# Designing a minibinder for a sialate O-acetylesterase domain

The surface covered by the binder is a largely hydrophobic stretch of a sialate O-acetylesterase domain-containing protein, made up of an N-terminal strand and the helices flanking it. The 68-residue minibinder pairs its own strand with the target's and lays helices and loops on either side. All structures and binding changes described here come from a computational model, not from observation.

Target sequence: MAGFLWWQGDKDRYNAAHSAMYGKNLVQLFKALRKEFNAPKAKMVVATLGQTDKDEATGNEKMIIDGMFAFGKAYPGEAAVVYTHPLSMGSSSNAHYGGNAKTYMNVGLGMGAAMVELLKGAK

Starting binder sequence: QTLSNEKDIKEIIRKAKAMAKKRGLEDKEDVVVAIVDGNVEAVDSPEKLPEGFADANGFSPEIEKKFQ

A model of the two together, with the target as the first chain:
């Protein structure tokens, strides 16, 4: 198991307690994934929510994106965060715009590139 | 899908392991698992992530190829 890609958080933004714990819960998820796959060197890439503008975010959305960036900073060379707002076609969520394949492909390419870079550092 | 407690984490892991098994990828070193809003896909190399990502979200191959 080389790595995990994570792009989720839309449902958590409707709950302040979930939003506040998001970064800490990412750490727990990363540790659990490595343990359960017996993959202590597996890398993780987290994509931010496409609707979240890092320069304008407030409230629950700010807590989530701040948690994502903090997670990436806590694991240099082991995790990375891909900022997806510039990659999104104005969509607030991929689930709401199920036909927005261009956004999904752009995000997938960005996350793939970040994973390749992390894996170069490990191999 | 949320990331709010240990129950959510266990369910995410269950889905990821089930997909890796379904794809026959459990024993491979270069496997990457993508988890997108509760949808899970596994690919045998990082360069296949655009395809694995689209599969996880249920997009048609015609739409996917339009952006390649």
């Amino acid at each position: 198991m080389a790595g995990f890609l994570w792009w989720q958080g839309d449902k958590d933004r409707y709950n302040a307690a979930h939003s506040a714990m998001y970064g800490k819960n990412l750490v727990q998820l990363f540790k659990a994934l490595r343990k359960e796959f017996n993959a202590p060197k597996a890398k993780m890439v987290v994509a931010t929510l496409g609707q979240t503008d890092k320069d304008e975010a407030t409230g629950n959305e700010k807590m989530i994106i701040d948690g994502m960036f903090a997670f990436g900073k806590a694991y240099p060379g082991e995790a990375a965060v891909v900022y997806t707002h510039p990659l999104s076609m104005g969509s607030s969520s991929n689930a709401h715009y199920g036909g927005n394949a261009k956004t999904y492909m752009n995000v997938g390419l960005g996350m793939g590139a970040a994973m390749v870079e992390l894996l170069k550092g490990a191999k | 899908q949320t990331l709010s407690n240990e129950k959510d984490i266990k369910e995410i892991i269950r889905k990821a392991k089930a997909m890796a098994k379904k794809r026959g990828l459990e024993d491979k070193e270069d496997v990457v698992v993508a988890i997108v809003d509760g949808n899970v896909e596994a690919v045998d190399s990082p360069e296949k992530l655009p395809e694995g990502f689209a599969d996880a979200n249920g997009f048609s191959p015609e739409i996917e190829k339009k952006f390649q």

Each design adds binder mutations to the template, meaning the best design so far. The starting binder is the first template.

## 1. Q1→Y and F67→R

If we swap in Q1→Y and F67→R, does the binder hold the target any differently?

Prediction: Yes, its hold weakens. At the binder's N-terminus, tyrosine still touches target Q8, but the backbone hydrogen bond disappears. In binder helix 3, arginine gives up phenylalanine's packing against target A101 and K102. Either loss could matter, and the template stays.

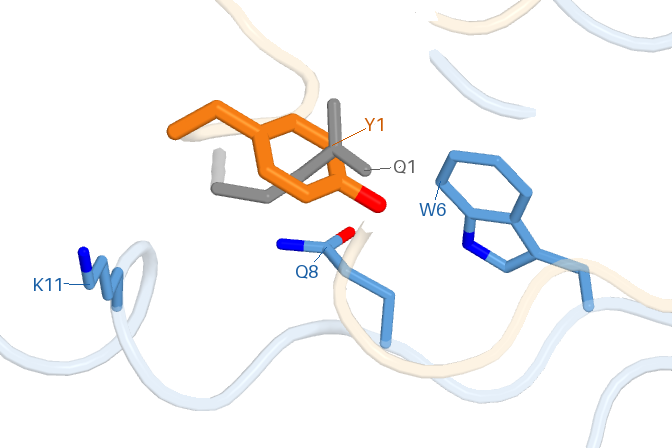
Q1→Y, with the old side chain in gray, the new one in orange, and target W6, Q8 and K11 in blue. These views use one predicted model apiece and draw its polar contacts as dashes; a bond that most other predictions lack is treated as absent in the text.

## 2. V31→T and F67→L

Is the design with V31→T and F67→L a weaker or stronger partner for the target?

Prediction: Stronger, it appears. In the loop before the binder's strand, threonine adds a hydroxyl while keeping valine's contact with target M1 and backbone bonds to A2 and G3. Binder L67 only grazes target G99, but binder E29 gains a backbone bond to target M1, and binder A34 meets target L5. Better seating along the strand may explain the gain, though neither mutation is tested alone. Both enter the template.

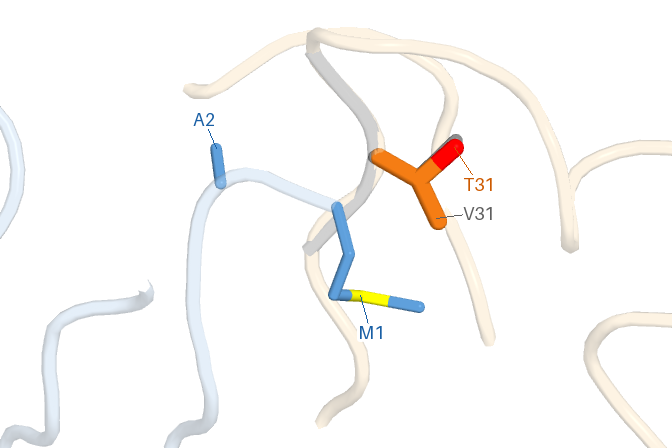
V31→T beside target M1 and A2.

## 3. T2→S, F53→I and N57→A

Is binding worse or better with T2→S, F53→I and N57→A?

Prediction: Neither; it is about the same. Serine loosens the N-terminal loop's contact with target K11 and D12. In binder helix 2, F53 spans target W7, Y104, V107, G108 and M111, whereas isoleucine reaches only L5 and G108. Binder A57 still meets target Y104. A smaller hydrophobic side chain seems adequate at position 53, but the template is unchanged.

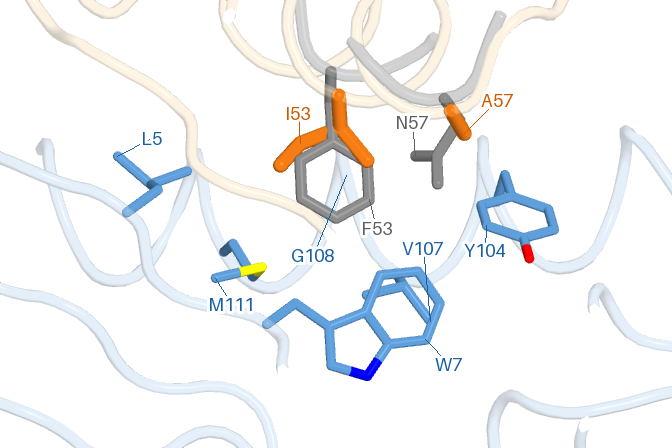
F53→I and N57→A with target L5, W7, Y104, V107, G108 and M111.

## 4. L3→V and L49→M

Would you keep or drop the design with L3→V and L49→M?

Prediction: Either way; binding hardly shifts. Valine occupies the same pocket as binder L3, lined by target W6, Y22, N25, L26 and L29. In binder helix 2, methionine retains target L5 and G112 but loses M115. Both swaps preserve hydrophobic character, which may explain the tolerance. Neither is carried forward.

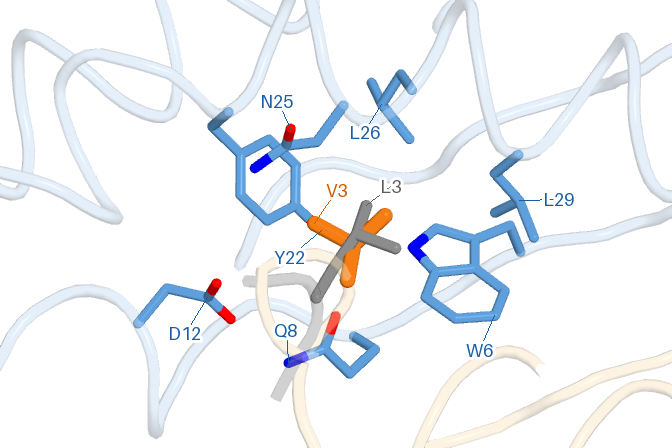
L3→V among target W6, Y22, N25, L26 and L29.

## 5. S4→L and T31→V

How would you characterise the binding outcome of S4→L and T31→V?

Prediction: Impaired binding. Binder S4 lies against target H18, but the new leucine takes over the pocket of binder L3, which moves to target K11. This suggests that the loop slips by one residue, and binder Q1 and T2 lose their former interactions. Restoring valine at position 31 leaves that residue's contacts intact, although it could still share the blame. The template stands.

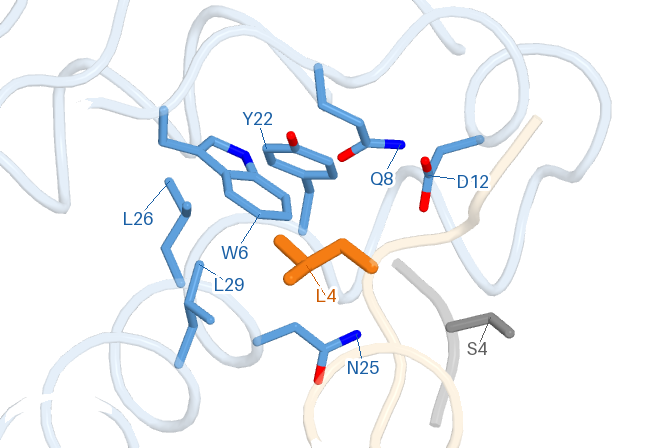
S4→L, with the old binder laid onto the new pose, near target W6, Y22, N25, L26 and L29.

## 6. L3→I and A20→M

Does the design with L3→I and A20→M outperform the template at binding?

Prediction: No, they perform alike. Isoleucine fills leucine's pocket without its backbone hydrogen bonds to target D12 and N25. In binder helix 1, methionine reaches target M1 and F37, where alanine only skims F37. Gains and losses may cancel, and the template is retained.

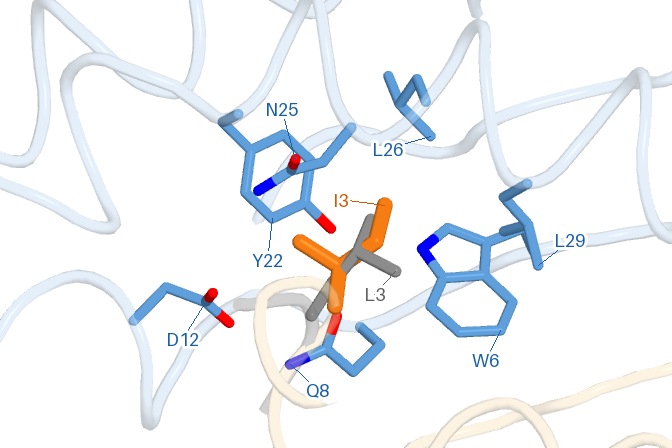
L3→I with target W6, D12, Y22, N25, L26 and L29.

## 7. K28→V and P46→Y

With K28→V and P46→Y swapped in, does the binder grip the target any differently?

Prediction: Yes, it loses some grip. The loop valine keeps the backbone bond to target M1, and tyrosine in binder helix 2 touches target L119 as proline does. Elsewhere, binder T31, L49 and F53 lose their respective contacts with target G3, L5 and W7. The bulky ring may nudge helix 2 out of place, but the valine's effect cannot be separated. Both are discarded.

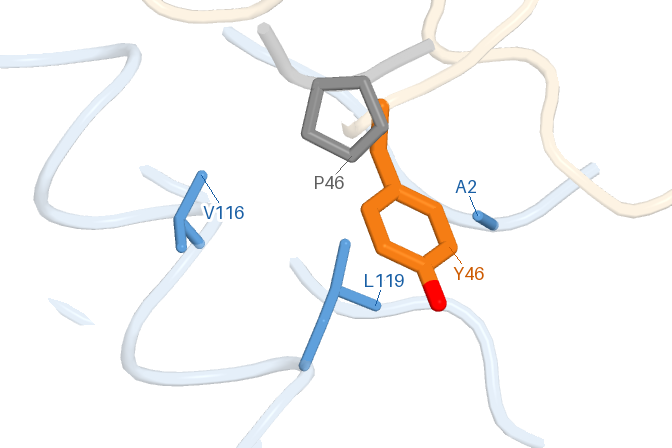
P46→Y near target A2, V116 and L119.

## 8. L3→F and V32→I

Do L3→F and V32→I make the binder a weaker or stronger partner?

Prediction: Apparently neither. Phenylalanine fits leucine's pocket and also touches target Q8, but the backbone bonds to target D12 and N25 are lost. On the binder's strand, isoleucine rests against target L5 just as valine does. The pocket seems to accept varied hydrophobic shapes. The template stays.

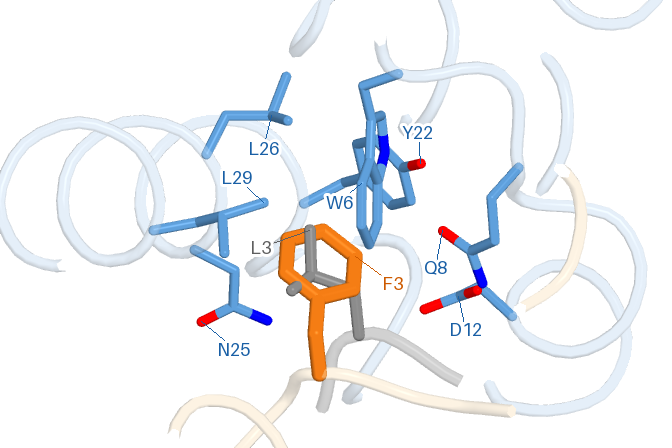
L3→F among target W6, Q8, Y22, N25, L26 and L29.

## 9. A34→V and F59→D

Is binding to the target worse or better with A34→V and F59→D?

Prediction: Neither; it is essentially unchanged. Valine preserves the binder strand's contact with target L5. The loop residue F59 of the binder covers target G99, N100, A101 and Y104, while aspartate finds no lasting partner. The contacts do not explain why this loss costs so little. Neither mutation is adopted.

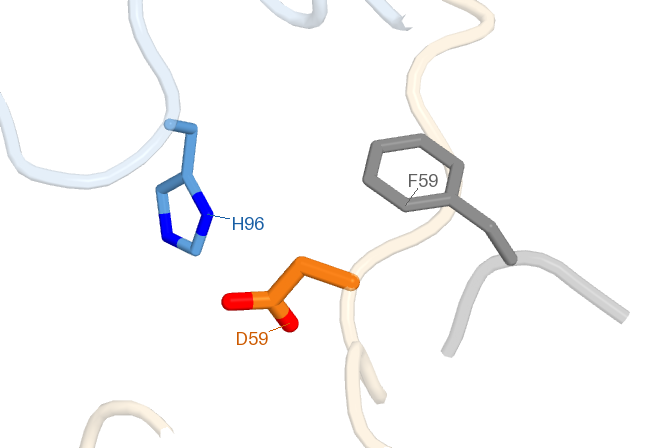
F59→D with target H96, the old binder overlaid on the new pose.

## 10. L49→A and E64→F

Would you keep or drop the design carrying L49→A and E64→F?

Prediction: Keep it; binding improves. Alanine surrenders most of leucine's contact with target L5, G112 and M115. In binder helix 3, glutamate has no steady partner, whereas phenylalanine settles against target M105. Pairing an aromatic ring with methionine is often favorable, and the smaller residue may let helix 2 resettle, since binder P50 now meets target G108. The credit belongs to the pair, and both join the template.

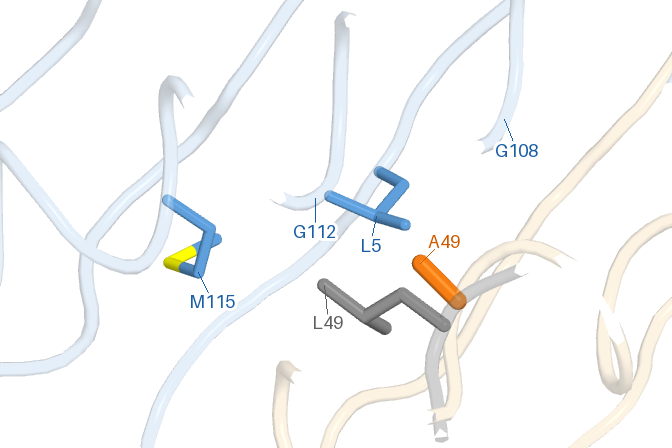
L49→A with target L5, G108, G112 and M115.

## 11. K17→H and A34→W

What is the binding outcome of K17→H and A34→W?

Prediction: Impaired binding. In binder helix 1, histidine, like lysine, hydrogen-bonds to target E36 and touches F37. Tryptophan extends beyond target L5 to G108 and M111, yet binder I9 loses target Q28 and L29. Crowding by the large ring is one possible cause, given that valine is tolerated there in design 9. The template is unchanged.

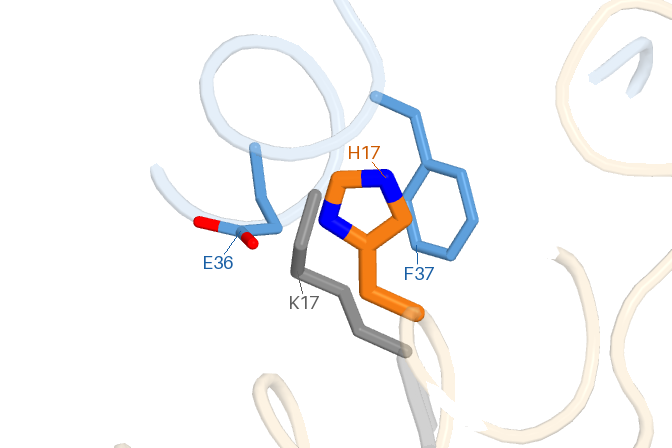
K17→H beside target E36 and F37.

## 12. I13→M and F53→R

Does the design with I13→M and F53→R bind better than the template?

Prediction: No, it underperforms by a wide margin. In binder helix 1, methionine keeps isoleucine's contacts with target A32, L33 and E36. Arginine loses the entire patch that phenylalanine covers, target L5, W7, V107, G108 and M111, and the binder shifts position. A charge facing this nonpolar surface is a plausible cause, although methionine may contribute. Both are dropped.

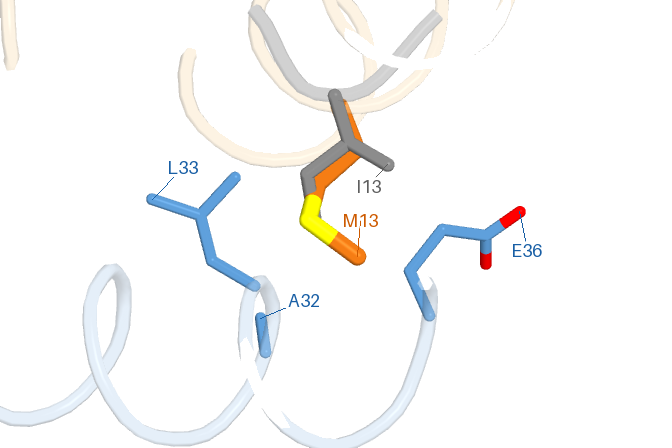
I13→M with target A32, L33 and E36.

## 13. I13→M and A16→L

If we introduce I13→M and A16→L, does the binder's hold change?

Prediction: Yes, it holds less well. Both helix 1 positions keep their partners, with methionine against target A32, L33 and E36 and leucine against F37. Elsewhere, binder E26 loses target F37 and binder A34 loses target L5. The longer side chains may fit less neatly, but the contacts give no clear explanation. The template stands.

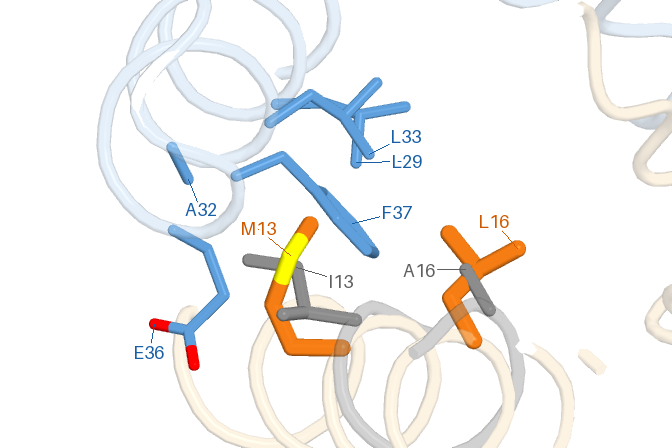
I13→M and A16→L facing target L29, A32, L33, E36 and F37.

## 14. N57→G and F64→L

Is the design with N57→G and F64→L a weaker or stronger partner?

Prediction: Neither, it seems. Glycine removes most of the contact with target Y104, while leucine replaces phenylalanine against target M105. This suggests that binder position 64 need not be aromatic and that the side chain at 57 contributes little. The template is retained.

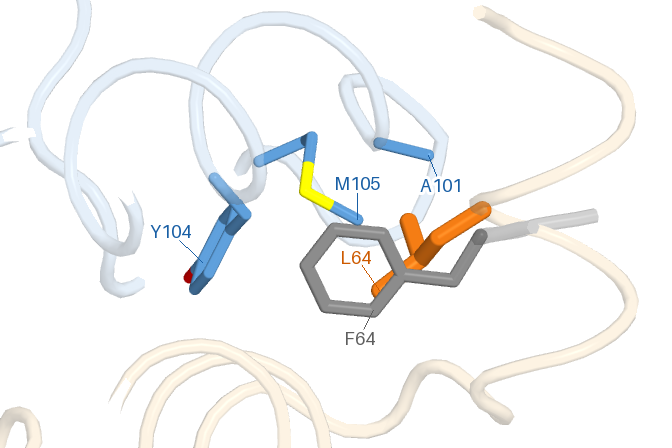
F64→L near target A101, Y104 and M105.

## 15. I12→H, T31→R and E47→M

Does binding get worse or better with I12→H, T31→R and E47→M?

Prediction: Far worse. In binder helix 1, I12 sits against target W6 and L29, and the more polar histidine keeps only W6. Arginine loses the backbone bond to target G3, and methionine in binder helix 2 loses glutamate's faint contact with target V116. The binder also moves on the target. Poorer hydrophobic packing and disturbed strand pairing could both contribute. None of the mutations is kept.

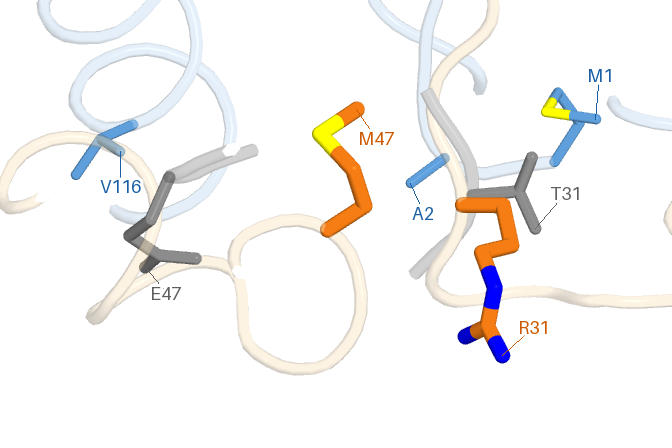
T31→R and E47→M with target M1, A2 and V116.

## 16. S4→A and N57→A

Should the design with S4→A and N57→A be kept or dropped?

Prediction: Either way; binding stays about level. Binder A4 remains against target H18 and adds a backbone hydrogen bond to N25, without taking the neighboring pocket as leucine does in design 5. Binder A57 preserves the contact with target Y104. Small side chains appear acceptable at both sites, but the template stays.

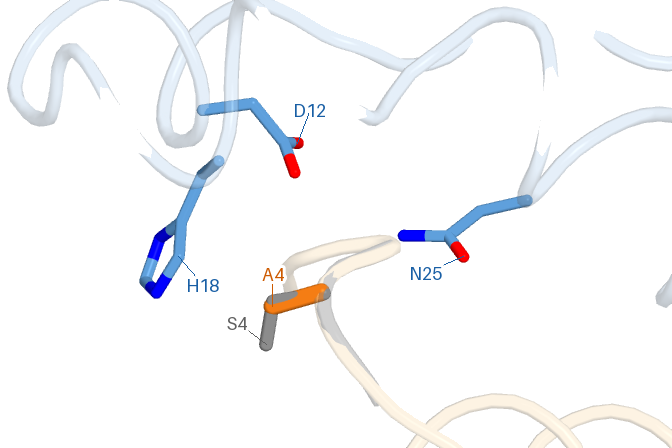
S4→A beside target D12, H18 and N25.

## 17. S4→A, A20→V and N57→G

How would you characterise binding with S4→A, A20→V and N57→G?

Prediction: Improved binding. Binder A4 again bonds through its backbone to target N25, and G57 only brushes target Y104. Valine makes fuller contact with target F37 than alanine does, while binder K17 regains a salt bridge with target E36. A closer fit along helix 1 is plausible, since S4→A and N57→G each appear in neutral designs, but A20→V is never tested alone. All three enter the template.

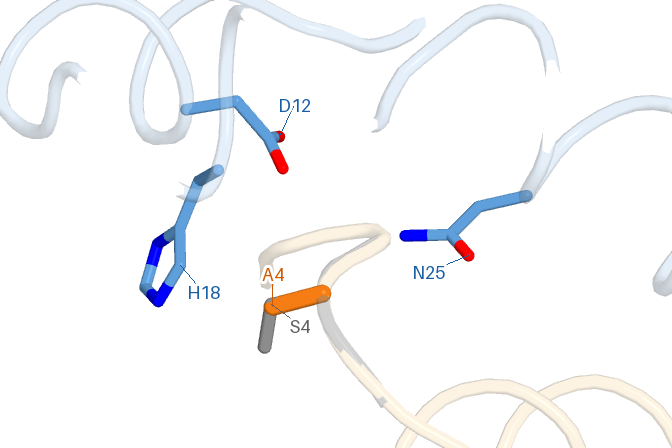
S4→A with target D12, H18 and N25.

## 18. F53→V and D55→L

Does the design with F53→V and D55→L outperform the template at binding?

Prediction: No, the two are comparable. Valine retains target W7 and G108 from phenylalanine's broader patch, echoing the tolerance for isoleucine in design 3. Position 55, also in binder helix 2, has no lasting target contact with either side chain. The template is unchanged.

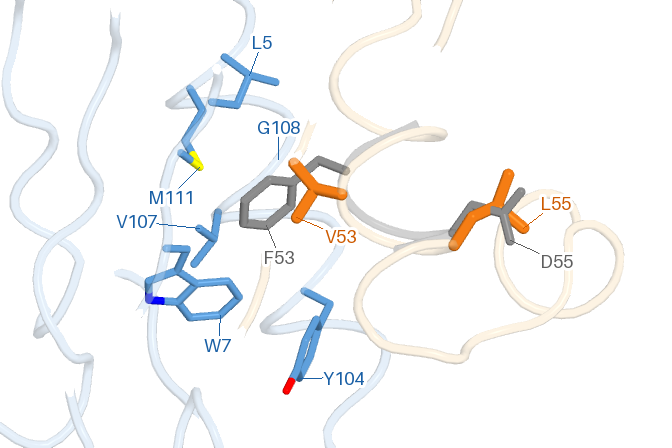
F53→V and D55→L with target L5, W7, Y104, V107, G108 and M111.

## The final design

Design 17 is the best overall and is predicted to bind far better than the start. It carries S4→A, A20→V, V31→T, L49→A, N57→G, E64→F and F67→L.

Final binder sequence: QTLANEKDIKEIIRKAKAMVKKRGLEDKEDTVVAIVDGNVEAVDSPEKAPEGFADAGGFSPEIFKKLQ

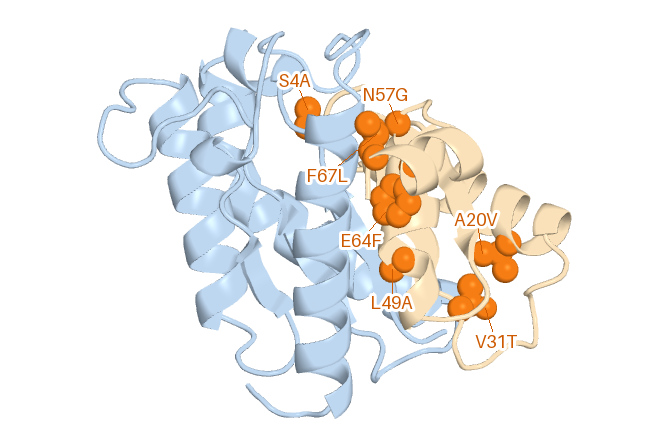
The final complex, with the target in pale blue, the binder in pale orange and side chains that differ from the start as orange spheres.

## What this target wants from a binder

The predictions favor continuous backbone pairing, with binder E29, T31, V33, I35 and D37 running along the target from M1 to W7. On one side, binder position 3 fills the pocket around target W6 and Y22, where leucine, valine, isoleucine and phenylalanine all serve. Binder I9, I12 and I13 continue the hydrophobic face, compact A16 and V20 meet target F37, and binder K17 supplies a positive charge for target E36.

On the other side, the predictions favor a hydrophobic residue at binder position 53, facing target G108, and another at position 64, facing target M105. Neither has to be aromatic. Binder L67 also reaches target M105 in the final model, while binder positions 4, 49 and 57 can be small.

Designs with a charge at binder position 53 or polar and charged replacements at 12 and 31 show the largest predicted losses. Leucine at 4, methionine at 13 and bulky residues at 16, 34 or 46 also accompany weaker predicted binding. Each appears alongside other mutations, so these are inferred cautions, and they suggest that fitting the existing arrangement matters more than adding bulk.